Fitting an antibody to a charged site on a metallopeptidase

A surface crowded with both positive and negative charges poses an awkward chemical problem, because a side chain that attracts one residue may repel its neighbour. This site, on a metallopeptidase from Candidatus Methanomethylicaceae, combined a charged helix and loop with partly hydrophobic strands.

Target sequence: MDEMVREVIKKAGMSYIDPDRVLCFRSRGSRSKRVIARCYSLPKIWQMGLNTSAHYIIEVIAERFDRLPHEEKVKVVIHELLHIPKAFGGGLRPHRGYVTNRAVNEIFSRLKSQ

Starting antibody variable domains: VH: EVQLVESGGGLVQPKGSLKLSCAASGFNFLLAPMNWVRQAPGKGLEWVARIRPKLSDYVTYYADSVKDRFTISRDDSQSMLYLQMNNLKTEDTAMYYCVRGSEYYWGQGTSVTVSS VL: DIQMTQSPASLSASVGETVTITCRASGNVYMLLAWFQQKQGKSPQLLVYNANKLADGVPSRFSGSGSGTQYSLKINSLQPEDFGSYYCQHTSDHPYTFGGGTKLEIK

Modelled complex:
């Protein structure tokens, strides 16, 4: 999971993302029926309170993520990374206009051609 | 202020063992990947080992030169990084630095001499 | 493993000169490359990260450039405090190898 996230950041040219500040978490026992993954940010007030910089967590719901084919796992990772704004400051991009199936598929195609 | 203070170096016989420590302060240690880097006298820098945070399952990485002899570990409750060094060789003689991953802060180093 | 070939191994220059140190990687490191300065008897300090981003507090006479497998550190208007050793390191994949270093001596 961590290695996949790091490879996607590199090959997708997401140089604004510090791969050491994107943490990967695998959860189990999720009650959500549709969610495979989530992206969380550390908001500015928390950064100040914890004396740290911006960090992001990509959570995968292990029961649903692990059974995906490799290509679908990569697309899920791309989807979550697209929530991270270029400022890398602790904000999140919304799905509408930024995190779309078209954007995910375009990035995935670029990764395959590398 | 970020501080990394290494300790536990010294003189040790070949095939001996030594455990290095690094006390971290001034940043959120729980979230930081941590490294050991060494420098033999008069030589260049060599990356030794890396450990990822708890949320990333403490995944570890080692240089081939130390694999199966050295063990990197961390104690997040005490903000401590460790390097257990077993079956030491003369070529392990170096200054050992504790390095915070993504921000590249370096400690002052602790000296290890492996000599008969 | 990606090997970093750093050149030159040593360099002598006068105050006020401009010098360039290069690192060649045996494979693409995707701009995940840092430059460090080490003064004698001291621990290394970060100069440049992500190939071309200057670390906080580093004078603007330092700059990094490059992509793919070719990277450079440039020091404009060399000052007496710039003497020491310089290292590149990639963090694109494990192991995180360093270049062999460049010893910069001031004439």
């Amino acid at each position: 999971m961590d290695e996949m996230v790091r490879e996607v950041i590199k090959k997708a040219g997401m140089s604004y993302i510090d791969p050491d500040r994107v943490l990967c978490f695998r959860s189990r026992g999720s009650r959500s029926k549709r969610v495979i993954a989530r992206c969380y940010s550390l908001p500015k007030i928390w950064q100040m309170g914890l004396n740290t910089s911006a960090h992001y967590i990509i959570e995968v719901i292990a029961e649903r993520f692990d059974r995906l084919p490799h290509e679908e796992k990569v697309k899920v990772v791309i989807h979550e990374l697209l929530h991270i704004p270029k400022a890398f400051g602790g904000g999140l991009r919304p799905h509408r206009g930024y995190v779309t199936n078209r954007a995910v598929n375009e990035i995935f195609s670029r990764l395959k051609s590398q | 202020e970020v501080q990394l203070v290494e300790s536990g170096g010294g003189l040790v016989q070949p095939k001996g063992s030594l455990k290095l420590s690094c006390a971290a302060s001034g940043f959120n240690f729980l979230l930081a990947p941590m490294n050991w880097v060494r420098q033999a006298p008069g030589k260049g820098l060599e990356w030794v080992a890396r450990i990822r945070p708890k949320l990333s399952d403490y995944v570890t990485y080692y240089a081939d030169s130390v694999k199966d002899r050295f063990t990197i570990s961390r104690d997040d409750s005490q903000s401590m990084l460790y390097l257990q060094m077993n079956n030491l060789k003369t070529e392990d003689t170096a200054m050992y630095y504790c390095v915070r991953g993504s921000e590249y802060y370096w400690g002052q180093g602790t000296s290890v001499t492996v000599s008969s | 493993d990606i090997q970093m070939t750093q050149s030159p191994a040593s360099l002598s220059a006068s105050v006020g000169e401009t010098v360039t140190i290069t690192c060649r990687a045996s494979g693409n490191v995707y701009m995940l490359l840092a430059w460090f300065q080490q003064k004698q008897g001291k621990s290394p300090q970060l100069l440049v990260y992500n190939a071309n981003k200057l670390a906080d507090g580093v004078p603007s006479r330092f700059s990094g450039s490059g992509s793919g497998t070719q990277y450079s550190l440039k020091i404009n208007s060399l000052q007496p405090e710039d003497f020491g050793s310089y290292y590149c390191q990639h963090t694109s994949d494990h192991p995180y190898t360093f270049g062999g270093g460049t010893k910069l001596e001031i004439k």

Each chain was numbered sequentially, without an antibody numbering scheme. All structures and outcomes came from computation, and no affinity was measured.

The starting heavy chain placed L31 against target T52 and H55, and L55 against target L23 and F25. Its R50, R52 and E103 formed salt bridges with target D20, D2 and R21, respectively. The light chain met the helix carrying target R6 and K10. This design was the first running best.

The first round made two light-chain edits, M to G at position 31 and L to R at position 54. Predicted affinity was essentially unchanged, and the starting design was retained. Neither position had a steady target contact before or after, which probably explained why such different chemistry was tolerated.

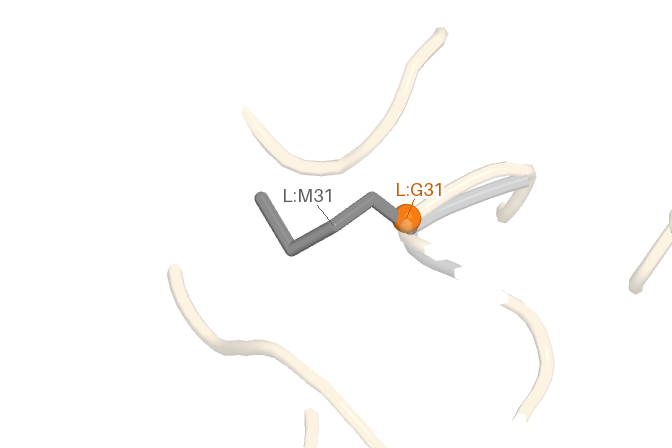
Light-chain M to G at position 31, with no target residue near enough to draw; close-ups show old side chains in gray, new ones in orange and target residues in blue. The close-ups each come from a single predicted structure, whose polar contacts are dashed; the text follows the consensus of the predictions, so the two can differ.

Round two changed heavy-chain L to D at position 55 and S to R at position 102. Predicted binding was far weaker, and the variant could not be placed reliably on the target. The leucine had rested on target L23 and F25, where a carboxylate would plausibly be costly to bury. The serine had only grazed target D18, D20 and R21, and arginine added bulk and charge there. Either edit could have been responsible.

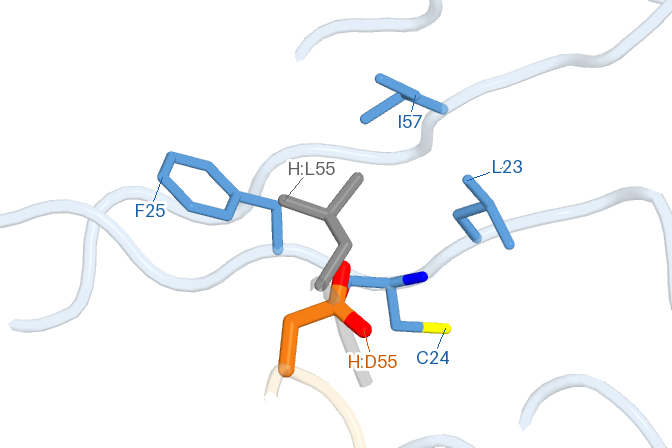
Heavy-chain L to D at position 55, with target L23, C24, F25 and I57.

In round three, heavy-chain L to I at position 55 left predicted affinity about level, so leucine stayed. Isoleucine covered the same target residues, L23 and F25. This patch apparently accepted a change in branching when size and hydrophobicity were preserved.

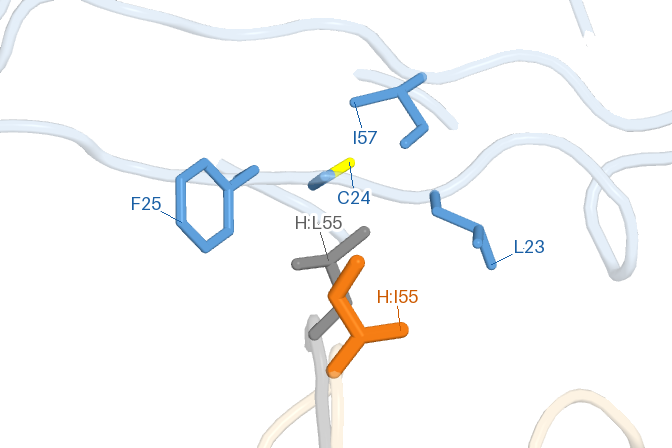
Heavy-chain L to I at position 55, beside target L23, C24, F25 and I57.

Round four paired heavy-chain N to S at position 28 with light-chain T to Y at position 91. Predicted binding hardly moved, and neither was kept. Both residues at position 28 merely brushed target L50 and N51. Position 91 hydrogen-bonded to target R6 through its backbone, a contact that tyrosine supplied just as threonine had.

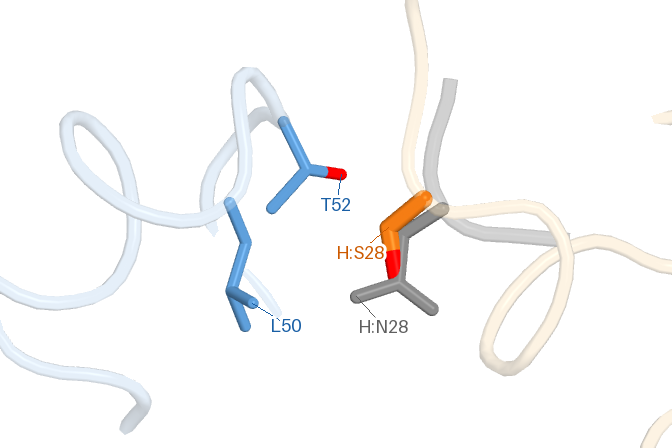
Heavy-chain N to S at position 28, with target L50 and T52.

Round five changed light-chain S to D at position 92. Predicted affinity decreased sharply, leaving no dependable model of the complex. The serine's backbone had hydrogen-bonded to target K10. Although aspartate might seem a natural partner for lysine, it also put a negative charge beside light-chain D93, already close to target E3. Repulsion was a possible cause, but the contacts did not settle the matter.

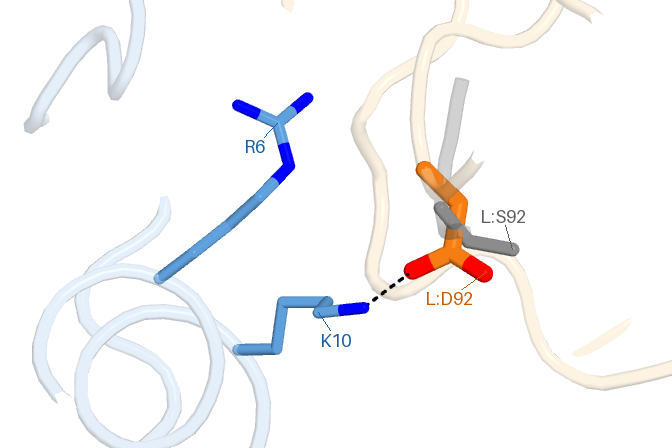
Light-chain S to D at position 92, with target R6 and K10.

Round six combined heavy-chain S to L at position 56 with G to S at position 101. Predicted binding stayed much the same, and the pair was set aside. Leucine packed against target D20 and L23, where serine had only skimmed D2, L23 and C24, while position 101 lost its faint contact with target D20. The added packing brought no evident net benefit.

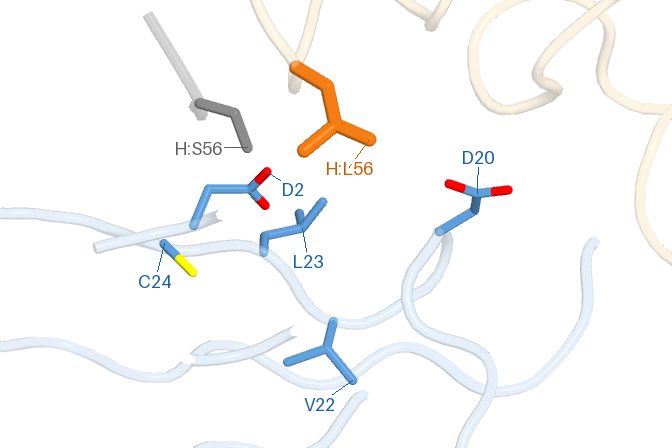
Heavy-chain S to L at position 56, with target D2, D20, V22, L23 and C24.

In round seven, heavy-chain L to H at position 31 caused a large decrease in predicted affinity. Leucine, in the first heavy-chain binding loop, had lain against target T52 and H55, whereas the histidine variant had no reliable bound arrangement. A flat, polar ring was presumably a poor substitute for an aliphatic side chain there.

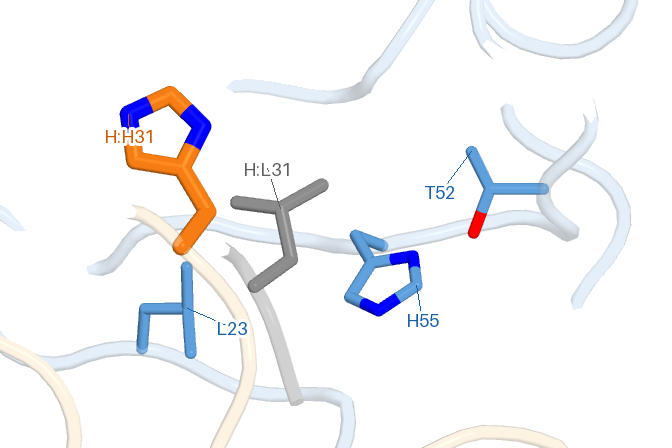
Heavy-chain L to H at position 31, with target L23, T52 and H55.

Round eight tried heavy-chain S to T at position 56. Predicted affinity held steady, and serine remained. Threonine only grazed target L23, so its extra methyl group seemed to find little to do. Elsewhere, hydrogen bonds appeared to target D18 and S15 and disappeared at N51, without an overall gain.

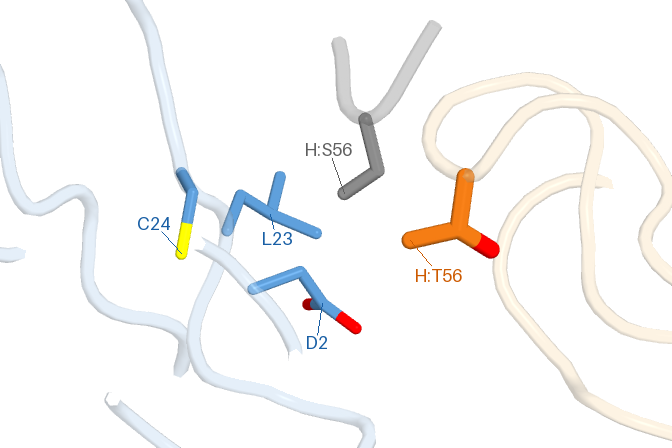
Heavy-chain S to T at position 56, with target D2, L23 and C24.

Round nine made the heavy-chain edit R to G at position 50. Predicted binding became much weaker, and no convincing complex emerged. Glycine removed the salt bridge to target D20, together with an apparently unfavourable approach to target R6. The bridge, or the arginine's support of the surrounding antibody structure, probably outweighed that repulsion.

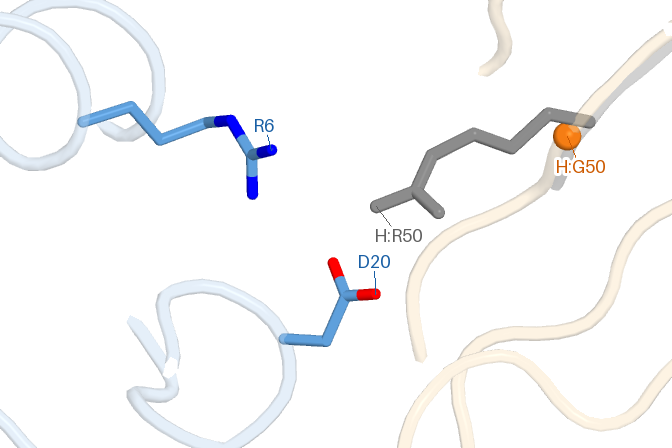
Heavy-chain R to G at position 50, with target R6 and D20.

In round ten, heavy-chain L to N at position 31 lowered predicted affinity steeply. Leucine's packing on target T52 and H55 gave way to an uncertain binding arrangement. Asparagine is close to leucine in size, so this result, alongside that for histidine, suggested a need for nonpolar surface.

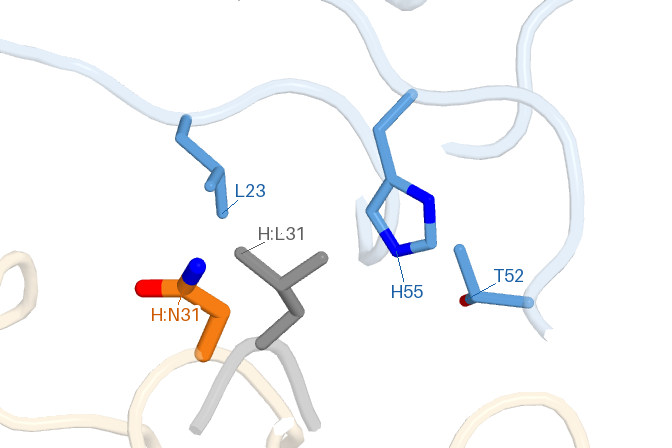
Heavy-chain L to N at position 31, with target L23, T52 and H55.

Round eleven joined heavy-chain P to V at position 33 with light-chain Y to F at position 96. Predicted affinity increased, and this variant became the running best. Valine packed on target D20 as proline had, while phenylalanine gave up tyrosine's hydrogen bond to target R6. New hydrogen bonds linked heavy-chain R52 to the backbone of target V22, and light-chain S92 to target K10. Replacing proline may have let the loops settle differently, but neither edit was tested alone.

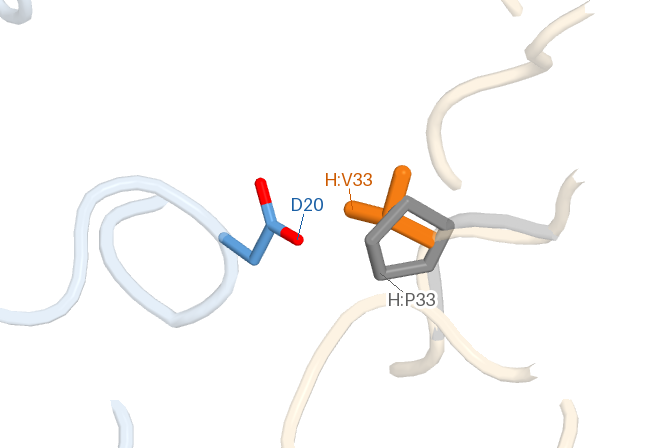
Heavy-chain P to V at position 33, with target D20.

Round twelve changed light-chain L to M at position 32. Predicted binding was stronger, and the edit was carried forward. Leucine had packed on target K10, while methionine also reached R6 and P19. Its longer, flexible side chain probably fitted better among the proline ring and the hydrocarbon portions of the basic residues, although the newly gained hydrogen bond from light-chain S92 to K10 was lost.

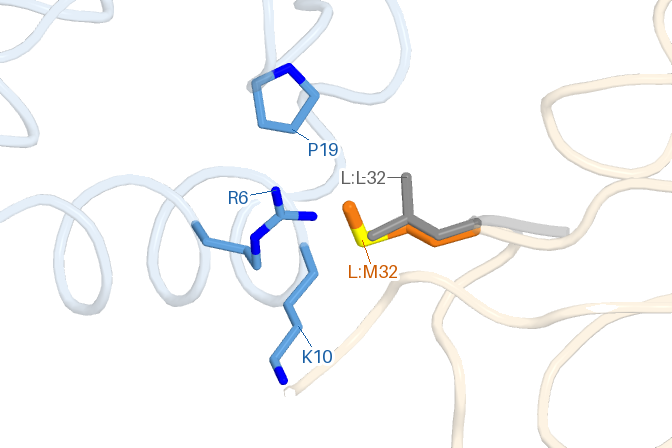
Light-chain L to M at position 32, with target R6, K10 and P19.

Round thirteen combined heavy-chain L to I at position 55 with light-chain M to N at position 31. Predicted affinity was little altered, so the running best stood. Isoleucine reproduced leucine's packing, which now included target I57 as well as L23 and F25. Light-chain position 31 again made no lasting contact.

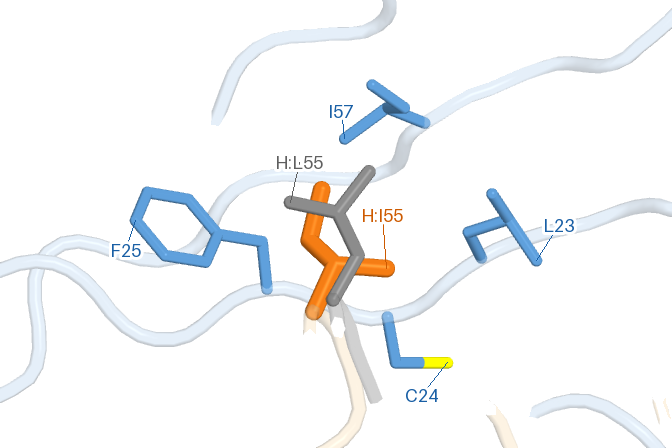
Heavy-chain L to I at position 55, shown with target L23, C24, F25 and I57.

In round fourteen, heavy-chain V to N at position 33 increased predicted affinity, giving a new running best. Valine had simply packed on target D20, whereas asparagine hydrogen-bonded to its backbone. Heavy-chain R52 also bonded to that backbone and no longer sat close to target R6, and heavy-chain D57 bonded to the backbone of target R26. The small amide apparently favoured a better polar network, despite lost light-chain packing on target R6 and K11.

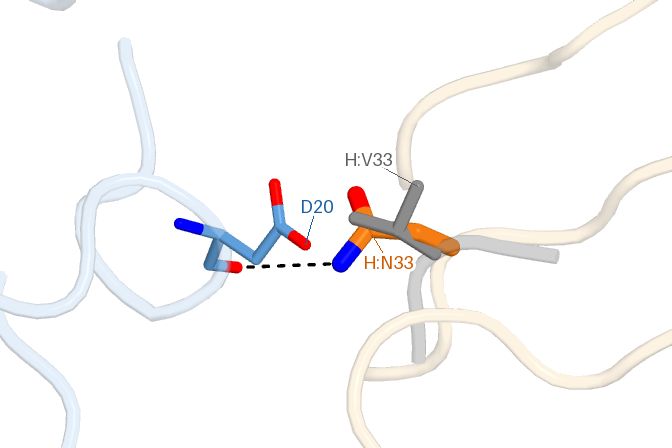
Heavy-chain V to N at position 33, with target D20.

Round fifteen paired heavy-chain L to A at position 31 with light-chain Y to G at position 30. Predicted binding was far weaker, and both were discarded. In place of leucine's packing on target T52 and H55, alanine made only glancing contact with L23 and H55. Glycine likewise surrendered tyrosine's packing on target K10, and heavy-chain R52 and D57 lost their bonds to the D20 and R26 backbones. Reduced surface coverage was a likely cause, though the two edits could not be separated.

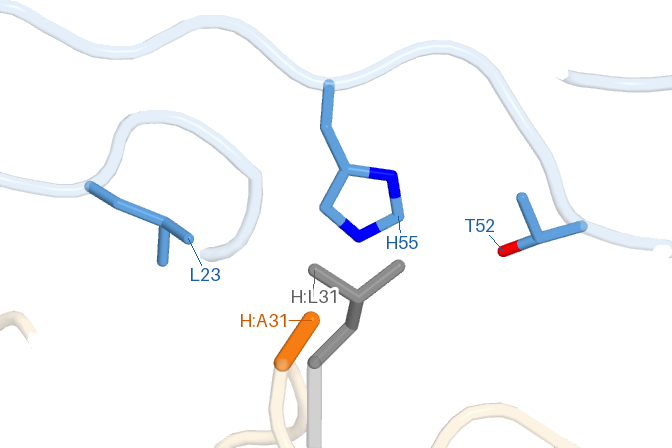
Heavy-chain L to A at position 31, with target L23, T52 and H55.

Round sixteen changed heavy-chain L to F at position 55 and S to D at position 56. Predicted affinity decreased greatly, and the running best was kept. Phenylalanine packed on target L23, F25 and I57 but lost leucine's backbone-to-backbone hydrogen bond with F25. Aspartate preserved serine's bond to the backbone of target C24 and added packing, yet the neighbouring bonds to the D20 and R26 backbones vanished. The larger ring, the added charge or both may have displaced the loop from the target strand.

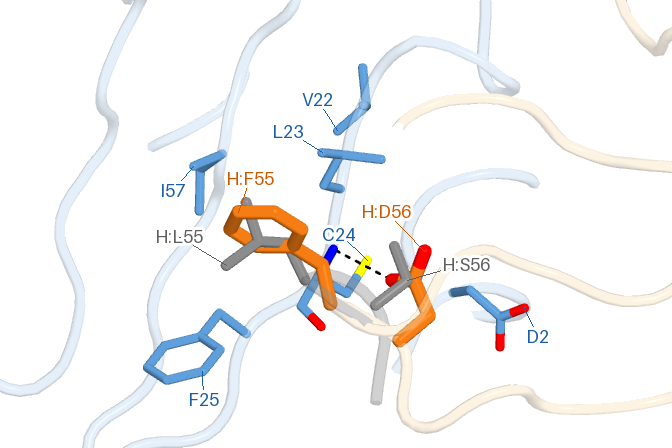
Heavy-chain L to F at position 55 and S to D at position 56, with target D2, V22, L23, C24, F25 and I57.

The best design overall came from round fourteen and carried heavy-chain N33 with light-chain M32 and F96. Its predicted binding was far stronger than that of the starting design, and its interface was modelled with confidence.

Final sequences: VH: EVQLVESGGGLVQPKGSLKLSCAASGFNFLLANMNWVRQAPGKGLEWVARIRPKLSDYVTYYADSVKDRFTISRDDSQSMLYLQMNNLKTEDTAMYYCVRGSEYYWGQGTSVTVSS VL: DIQMTQSPASLSASVGETVTITCRASGNVYMMLAWFQQKQGKSPQLLVYNANKLADGVPSRFSGSGSGTQYSLKINSLQPEDFGSYYCQHTSDHPFTFGGGTKLEIK

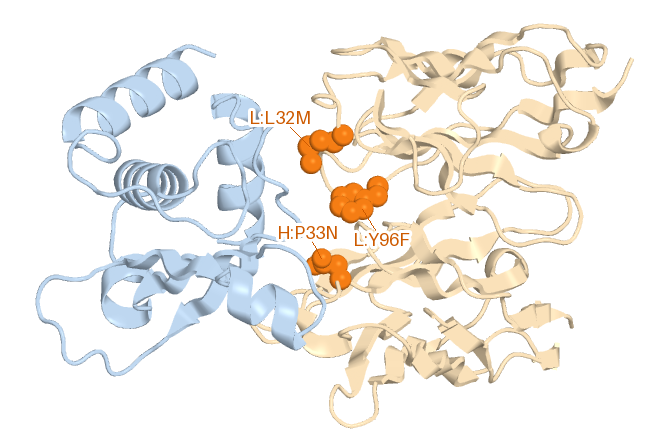
The final complex, with the target in pale blue, the antibody in pale orange and side chains that differ from the start as orange spheres.

For this target, the predictions favoured aliphatic packing on either side of a polar network. On the heavy chain, that meant leucine at position 31 against target T52 and H55, and leucine or isoleucine at position 55 against target L23 and F25. Around target D20, they favoured heavy-chain R50 for its salt bridge and N33 for its backbone hydrogen bond, with the salt bridges of R52 and E103 present throughout the retained designs. On the light chain, they favoured flexible, nonpolar M32 against target K10 and P19, and retaining S92 beside the helix. Light-chain F96 accompanied a predicted gain but was never isolated.

The predictions argued against polar residues at heavy-chain 31, glycine at heavy-chain 50 and aspartate at light-chain 92. Paired edits also cautioned, less conclusively, against trimming heavy-chain 31 and light-chain 30, or adding charge or aromatic bulk at heavy-chain 55 and 56, where the best model lay close enough to hydrogen-bond with the target's backbone.